Researcher: The surface this binder covers on 2-iminobutanoate/2-iminopropanoate deaminase, from Pseudomonadota, is made of helices and their flanking loops. The partner is a 90-residue minibinder.

Target sequence: MERRFIEGTWQKKNRAFSPAVITKDGTTIWLAGHEAIHDDYGETLAGDFDAQTHQAFKLLTATLSETGGKLTNLVTMTVYILDARYGDNFIKIRKKYFENFPASALLTVSGFAHPDMMVEIQGIAVINDS

Starting binder: MEESEMDRLEKIFPRRGPAIFVPYYSDKGKLEIAVYKRKGKSDKDVVEVVKEVLEQAKERGIKIDKVNADSSDSSEELKREVLEVFKRIR

How do they meet?

Modeller: The binder's strands lie across the target's H54, K58, K96 and Y97, while its loops reach target residues such as Y41, D48 and T72. Every structure and binding outcome here is a computational prediction, with no experimental measurement behind it. Each candidate mutates the incumbent, the best binder so far, and is compared with it.

Researcher: What does Y25E/S75E do, in the first strand and third helix?

Modeller: It is predicted to bind better and becomes the incumbent. Y25 only rested against target K70, whereas E25 also forms a salt bridge with it. S75 had no steady partner, but E75 pairs with target K92 and K96. Matching acids to these lysines probably helps, though neither mutation can be credited alone.

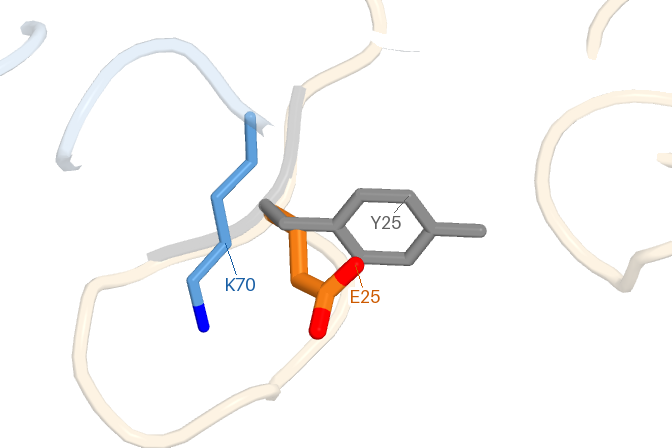
Y25E beside target K70, with the old side chain gray, the new one orange and target residues blue. Throughout, dashed lines are the polar contacts of just the one model drawn; the discussion ignores those that don't recur across predictions.

Researcher: And A34I/Y36N, in the second strand?

Modeller: Predicted binding is worse. I34 adds target K96 to alanine's contact with Y97. However, Y36 hydrogen-bonded to target D48 and covered D50, A51 and H54, and the smaller asparagine keeps only H54. That lost coverage may be the cost in this setting.

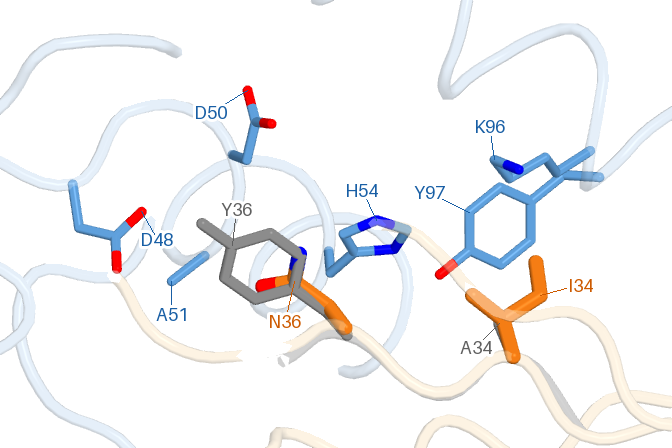
Y36N and A34I with target D48, D50, A51, H54, K96 and Y97.

Researcher: How about D7E/R16G?

Modeller: The prediction is about unchanged, so the incumbent stays. Neither acid at 7, in the first helix, has a steady partner. In the following loop, R16 only grazes target Y41 and E43, so glycine has little to lose.

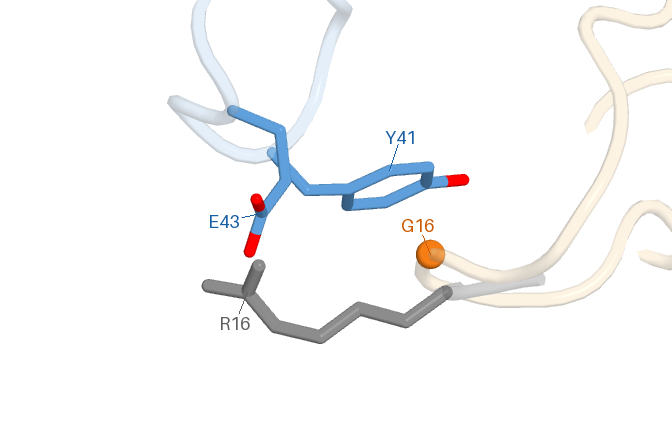
R16G near target Y41 and E43.

Researcher: What happens with Y36I/E75Q?

Modeller: This candidate is predicted to bind far worse. No reliable pose emerges, so its contacts are unknown. Isoleucine lacks the hydroxyl that bonded to target D48, and glutamine lacks the charge that paired with K92 and K96. Either could matter.

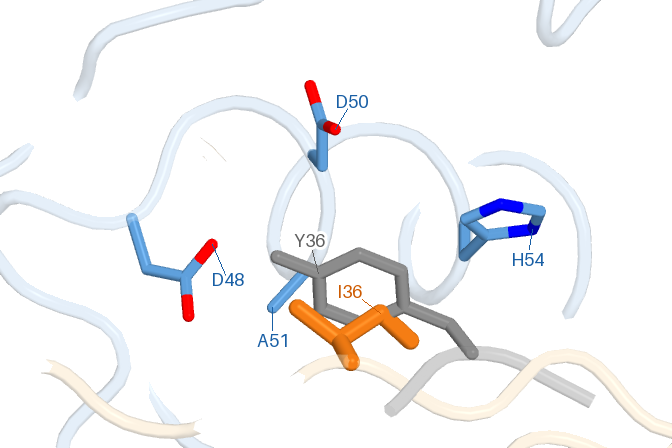
Y36I with target D48, D50, A51 and H54.

Researcher: And the loop mutations D27K/K39M?

Modeller: Far worse binding is predicted, with no dependable placement. Binder D27 formed a salt bridge with target R3 and hydrogen bonds with K70 and T72, while binder K39 touched target G47 and D48. Putting a positive charge beside R3 is a plausible problem, as is removing one beside D48.

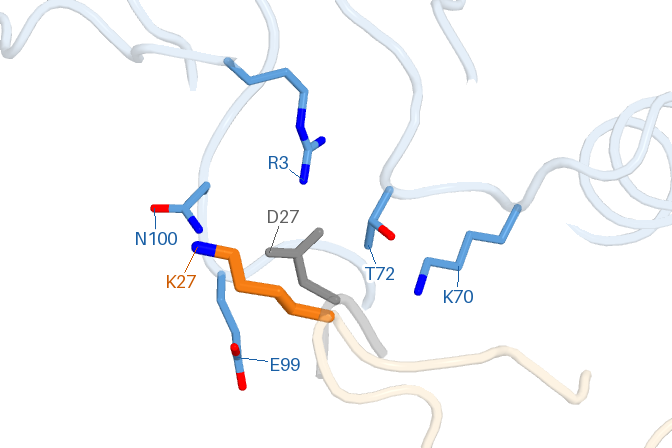
D27K laid onto the earlier design's pose, with target R3, K70, T72, E99 and N100.

Researcher: What of R15L/A34W?

Modeller: The pair is predicted to bind worse. R15 lay against target Y41, which leucine only brushes. W34 reaches target K96 and Y97, but binder Y24 and A69 lose their hydrogen bonds to K96. The large ring may displace its neighbours.

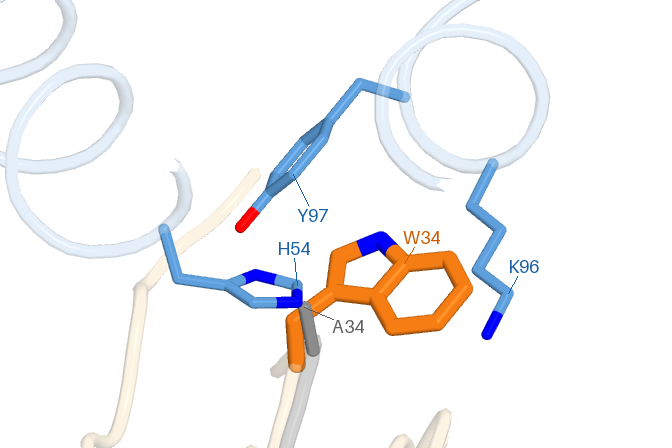
A34W with target H54, K96 and Y97.

Researcher: How does F13L/A34I/V49Q fare?

Modeller: It is predicted to bind better, and all three mutations carry forward. I34 again extends from target Y97 to K96. L13 gives up a faint contact with target Y41, while binder R15 gains backbone hydrogen bonds with D40 and Y41. Position 49, in the second helix, has no steady contact before or after. Fuller packing or a repositioned loop could explain the gain.

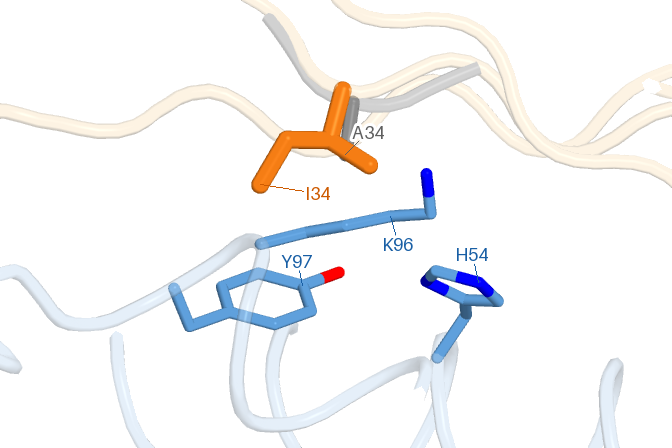
A34I with target H54, K96 and Y97.

Researcher: And Y24H/Y36N?

Modeller: Predicted binding improves, making this the incumbent. In the first strand, H24 keeps tyrosine's contacts with target L71 and Y97 but leaves T72. N36 gives up target D48, yet now touches D50 as well as H54 and hydrogen-bonds to the A51 backbone. The earlier Y36N candidate lost, so its value seems to depend on the surrounding sequence, or H24 may supply the gain.

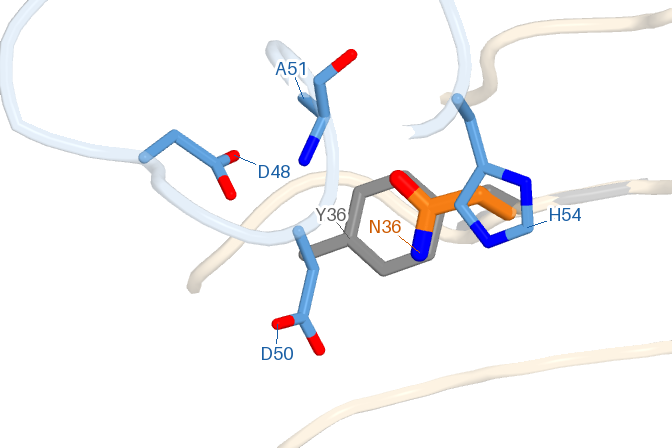
Y36N with target D48, D50, A51 and H54.

Researcher: What does R15Y/I34M change?

Modeller: Predicted binding is much the same, and the incumbent stands. Y15 loses arginine's contacts with target D40, but lies against Y41 and keeps the backbone bond to it. Methionine covers target K96 and Y97 as isoleucine does, suggesting some latitude at 34.

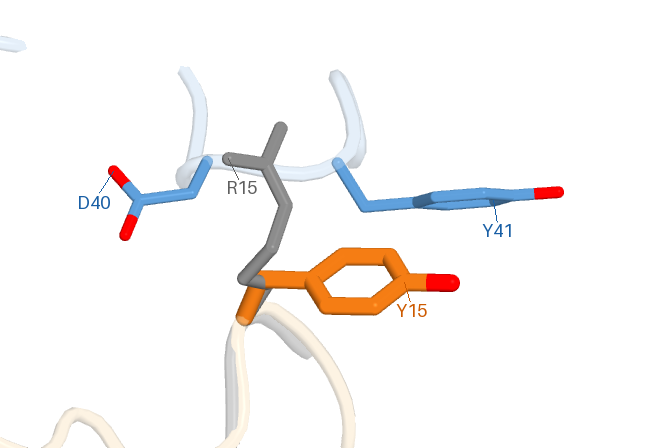
R15Y with target D40 and Y41.

Researcher: And V22L/N36H, in the first and second strands?

Modeller: That is predicted to bind far worse. V22 fits among target H54, K58 and Y97, and the longer leucine loses Y97. H36 touches target D50, A51 and H54 without asparagine's hydrogen bond to A51. Binder R15 also loses its backbone bond with target Y41, so the added bulk may shift the whole fit.

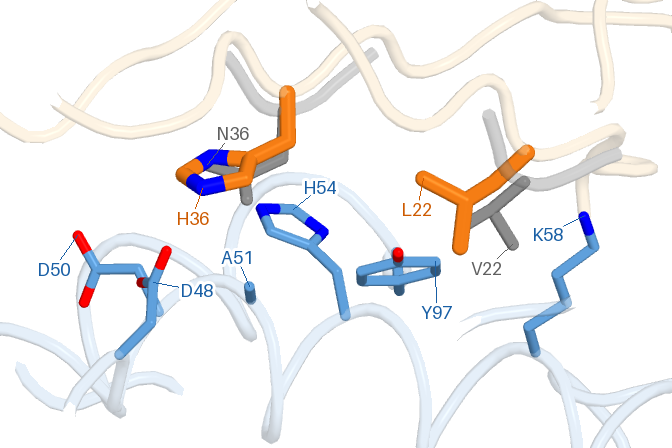
N36H and V22L with target D48, D50, A51, H54, K58 and Y97.

Researcher: How about P23L/E25Q, along the first strand?

Modeller: The candidate is predicted to bind worse. Proline sat against target K58, whereas leucine merely skims T61. Q25 still touches target K70 but, being neutral, cannot form the salt bridge. Both losses may contribute.

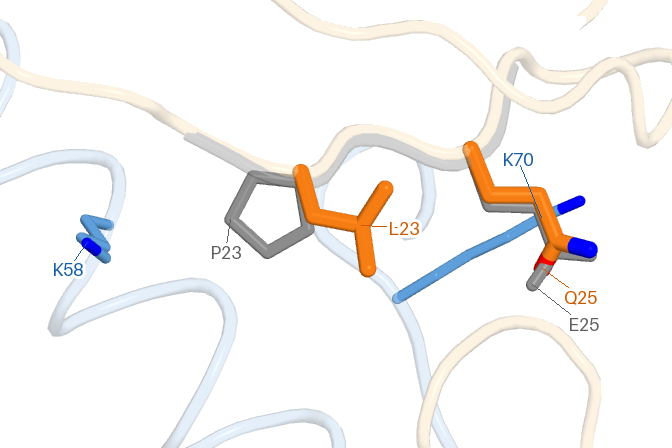
E25Q and P23L with target K58 and K70.

Researcher: What about I20P/E32L?

Modeller: Predicted binding is far worse, and the pose is too uncertain to read. I20 lay on target A51 and H54, while E32 sat near the similarly charged target E99. Proline lacks a backbone NH and often disrupts strands, which makes it the likelier cause.

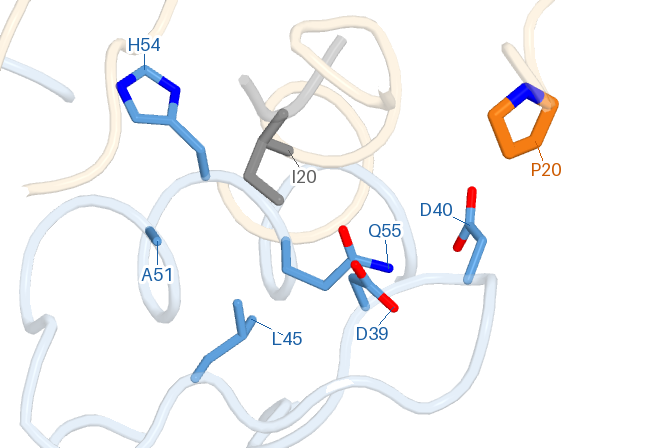
I20P laid onto the earlier design's pose, with target D39, D40, L45, A51, H54 and Q55.

Researcher: And D7E/E32I?

Modeller: It is predicted to bind about as well as the incumbent, which stays. Position 7 loses a marginal contact with target S65. I32 removes the like-charge pairing with target E99 but finds no steady partner. That repulsion appears minor, which strengthens the suspicion of proline in the previous candidate.

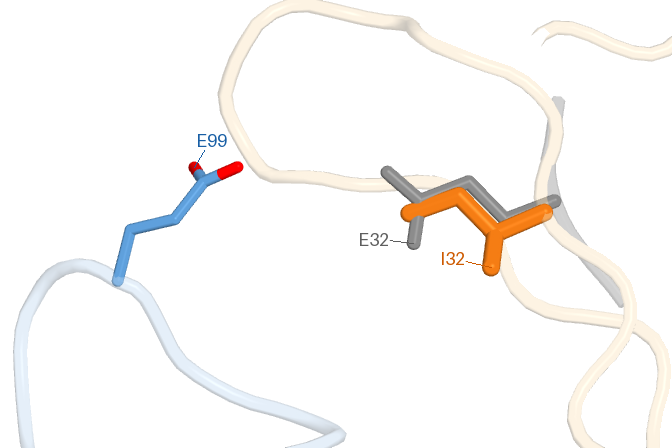
E32I near target E99.

Researcher: What comes of R15E/I20M/V22D?

Modeller: These are predicted to bind far worse. E15 touches target Y41 but loses the backbone bonds to it and D40. M20 trades target H54 for Q55. D22 hydrogen-bonds to target Y97 but leaves H54, and binder F21 loses its backbone bond to K58. Placing a charge where valine was packed is probably costly, though the mutations are not separated.

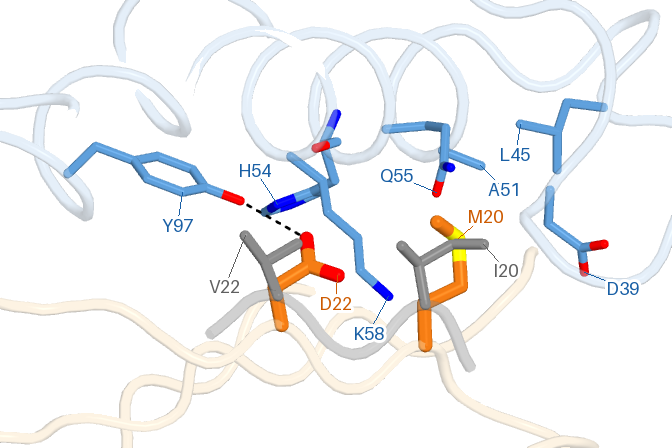
I20M and V22D with target D39, L45, A51, H54, Q55, K58 and Y97.

Researcher: And I34H/A69S?

Modeller: The prediction shows no real change, so neither is kept. Histidine still covers target K96 and Y97. In the third strand, position 69 bonds to K96 through its backbone, which serine can do as well as alanine.

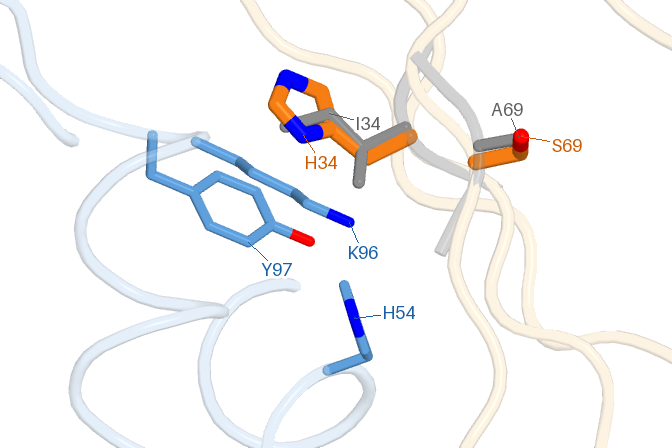
I34H and A69S with target H54, K96 and Y97.

Researcher: How does R16K/S26T compare?

Modeller: Predicted binding stays about level, leaving the incumbent in place. K16 rests on target Y41 without arginine's hydrogen bond, and T26 preserves serine's backbone bond to target K70. Both conservative swaps seem tolerated.

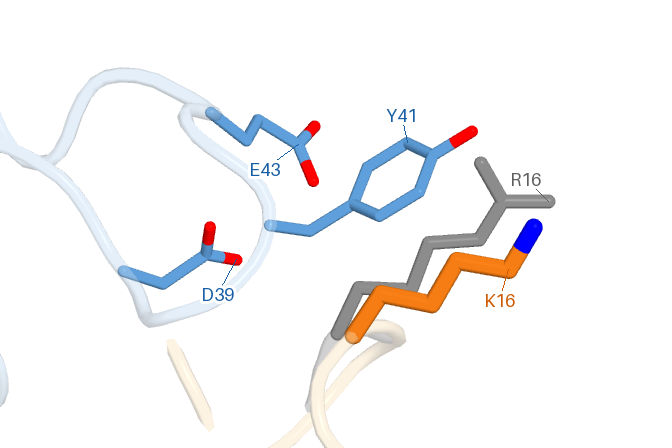
R16K with target D39, Y41 and E43.

Researcher: And R16G/H24Y/E75A?

Modeller: This combination is predicted to bind worse. Glycine gives up arginine's hold on target Y41, which is firmer now than when R16G was first tried. Y24 keeps target Y97 but exchanges L71 for T72. A75 loses the salt bridges to target K92 and K96, a plausible cost, though all three may contribute.

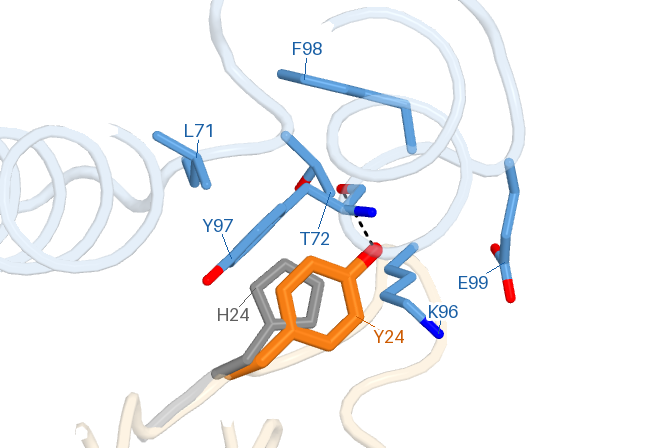
H24Y with target L71, T72, K96, Y97, F98 and E99.

Researcher: What does F21Y/N68P do?

Modeller: It is predicted to bind about the same, and the incumbent remains. Y21 keeps the backbone bond to target K58. In the third strand, P68 loses asparagine's hydrogen bond to target K96, as does neighbouring A69 its own, so those bonds appear dispensable here.

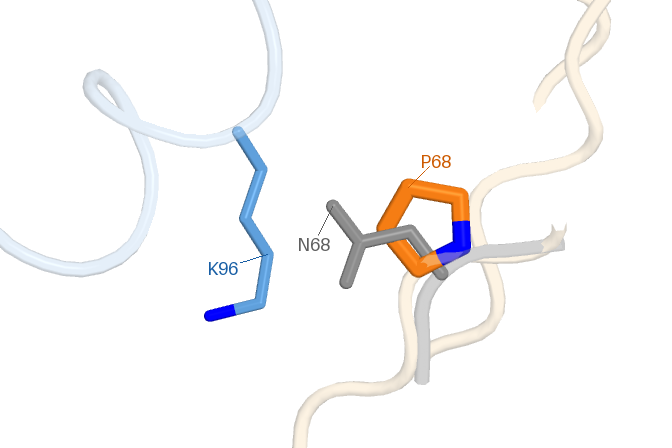
N68P beside target K96.

Researcher: And P23L/E75M?

Modeller: Worse binding is predicted. Leucine again leaves target K58 and only skims T61. Methionine loses glutamate's salt bridges and has no steady partner, while binder D70 also parts from target K92. Neither mutation is isolated, but both remove contacts with target lysines.

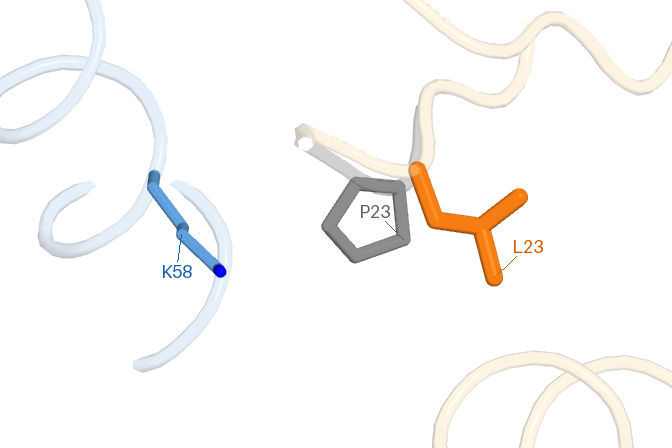
P23L near target K58.

Researcher: Which design is best overall?

Modeller: The incumbent carrying F13L/Y24H/Y25E/A34I/Y36N/V49Q/S75E. It is predicted to bind far better than the start, with a confidently modelled interface.

Its sequence is: MEESEMDRLEKILPRRGPAIFVPHESDKGKLEIIVNKRKGKSDKDVVEQVKEVLEQAKERGIKIDKVNADSSDSEEELKREVLEVFKRIR

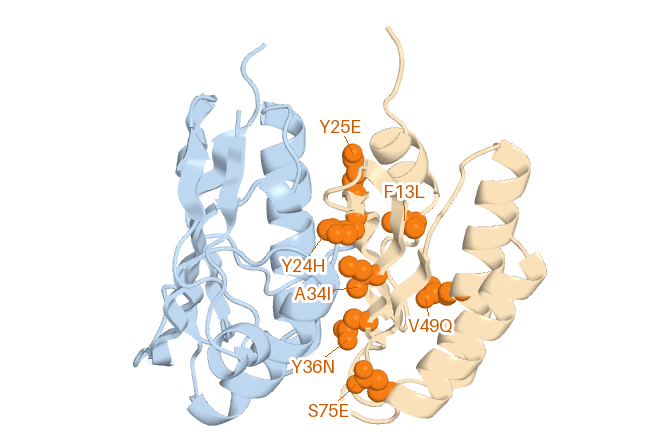
The whole final complex, with the target pale blue, the binder pale orange and side chains that differ from the start as orange spheres.

Researcher: What does this target want from a binder?

Modeller: The predictions favor a close-fitting strand surrounded by complementary charges, though mutations made in groups leave individual roles inferred. Binder I20, V22 and P23 supply compact nonpolar packing across target A51, H54, K58 and Y97. Acids suit binder positions 25, 27 and 75, facing target K70, R3 and the K92/K96 pair respectively.

Binder position 34 accepts isoleucine, methionine or histidine against target K96 and Y97. Position 36 is more sensitive, with asparagine beside target A51 and H54 favored in a design that also has histidine at 24. Binder positions 7 and 32 look tolerant, and 21, 26 and 69 accept similar side chains because they bond through the backbone.

The predictions argue against proline at 20, extra length or charge at 22, leucine at 23, tryptophan at 34, isoleucine or histidine at 36, and neutralizing or reversing the acids at 25, 27 and 75.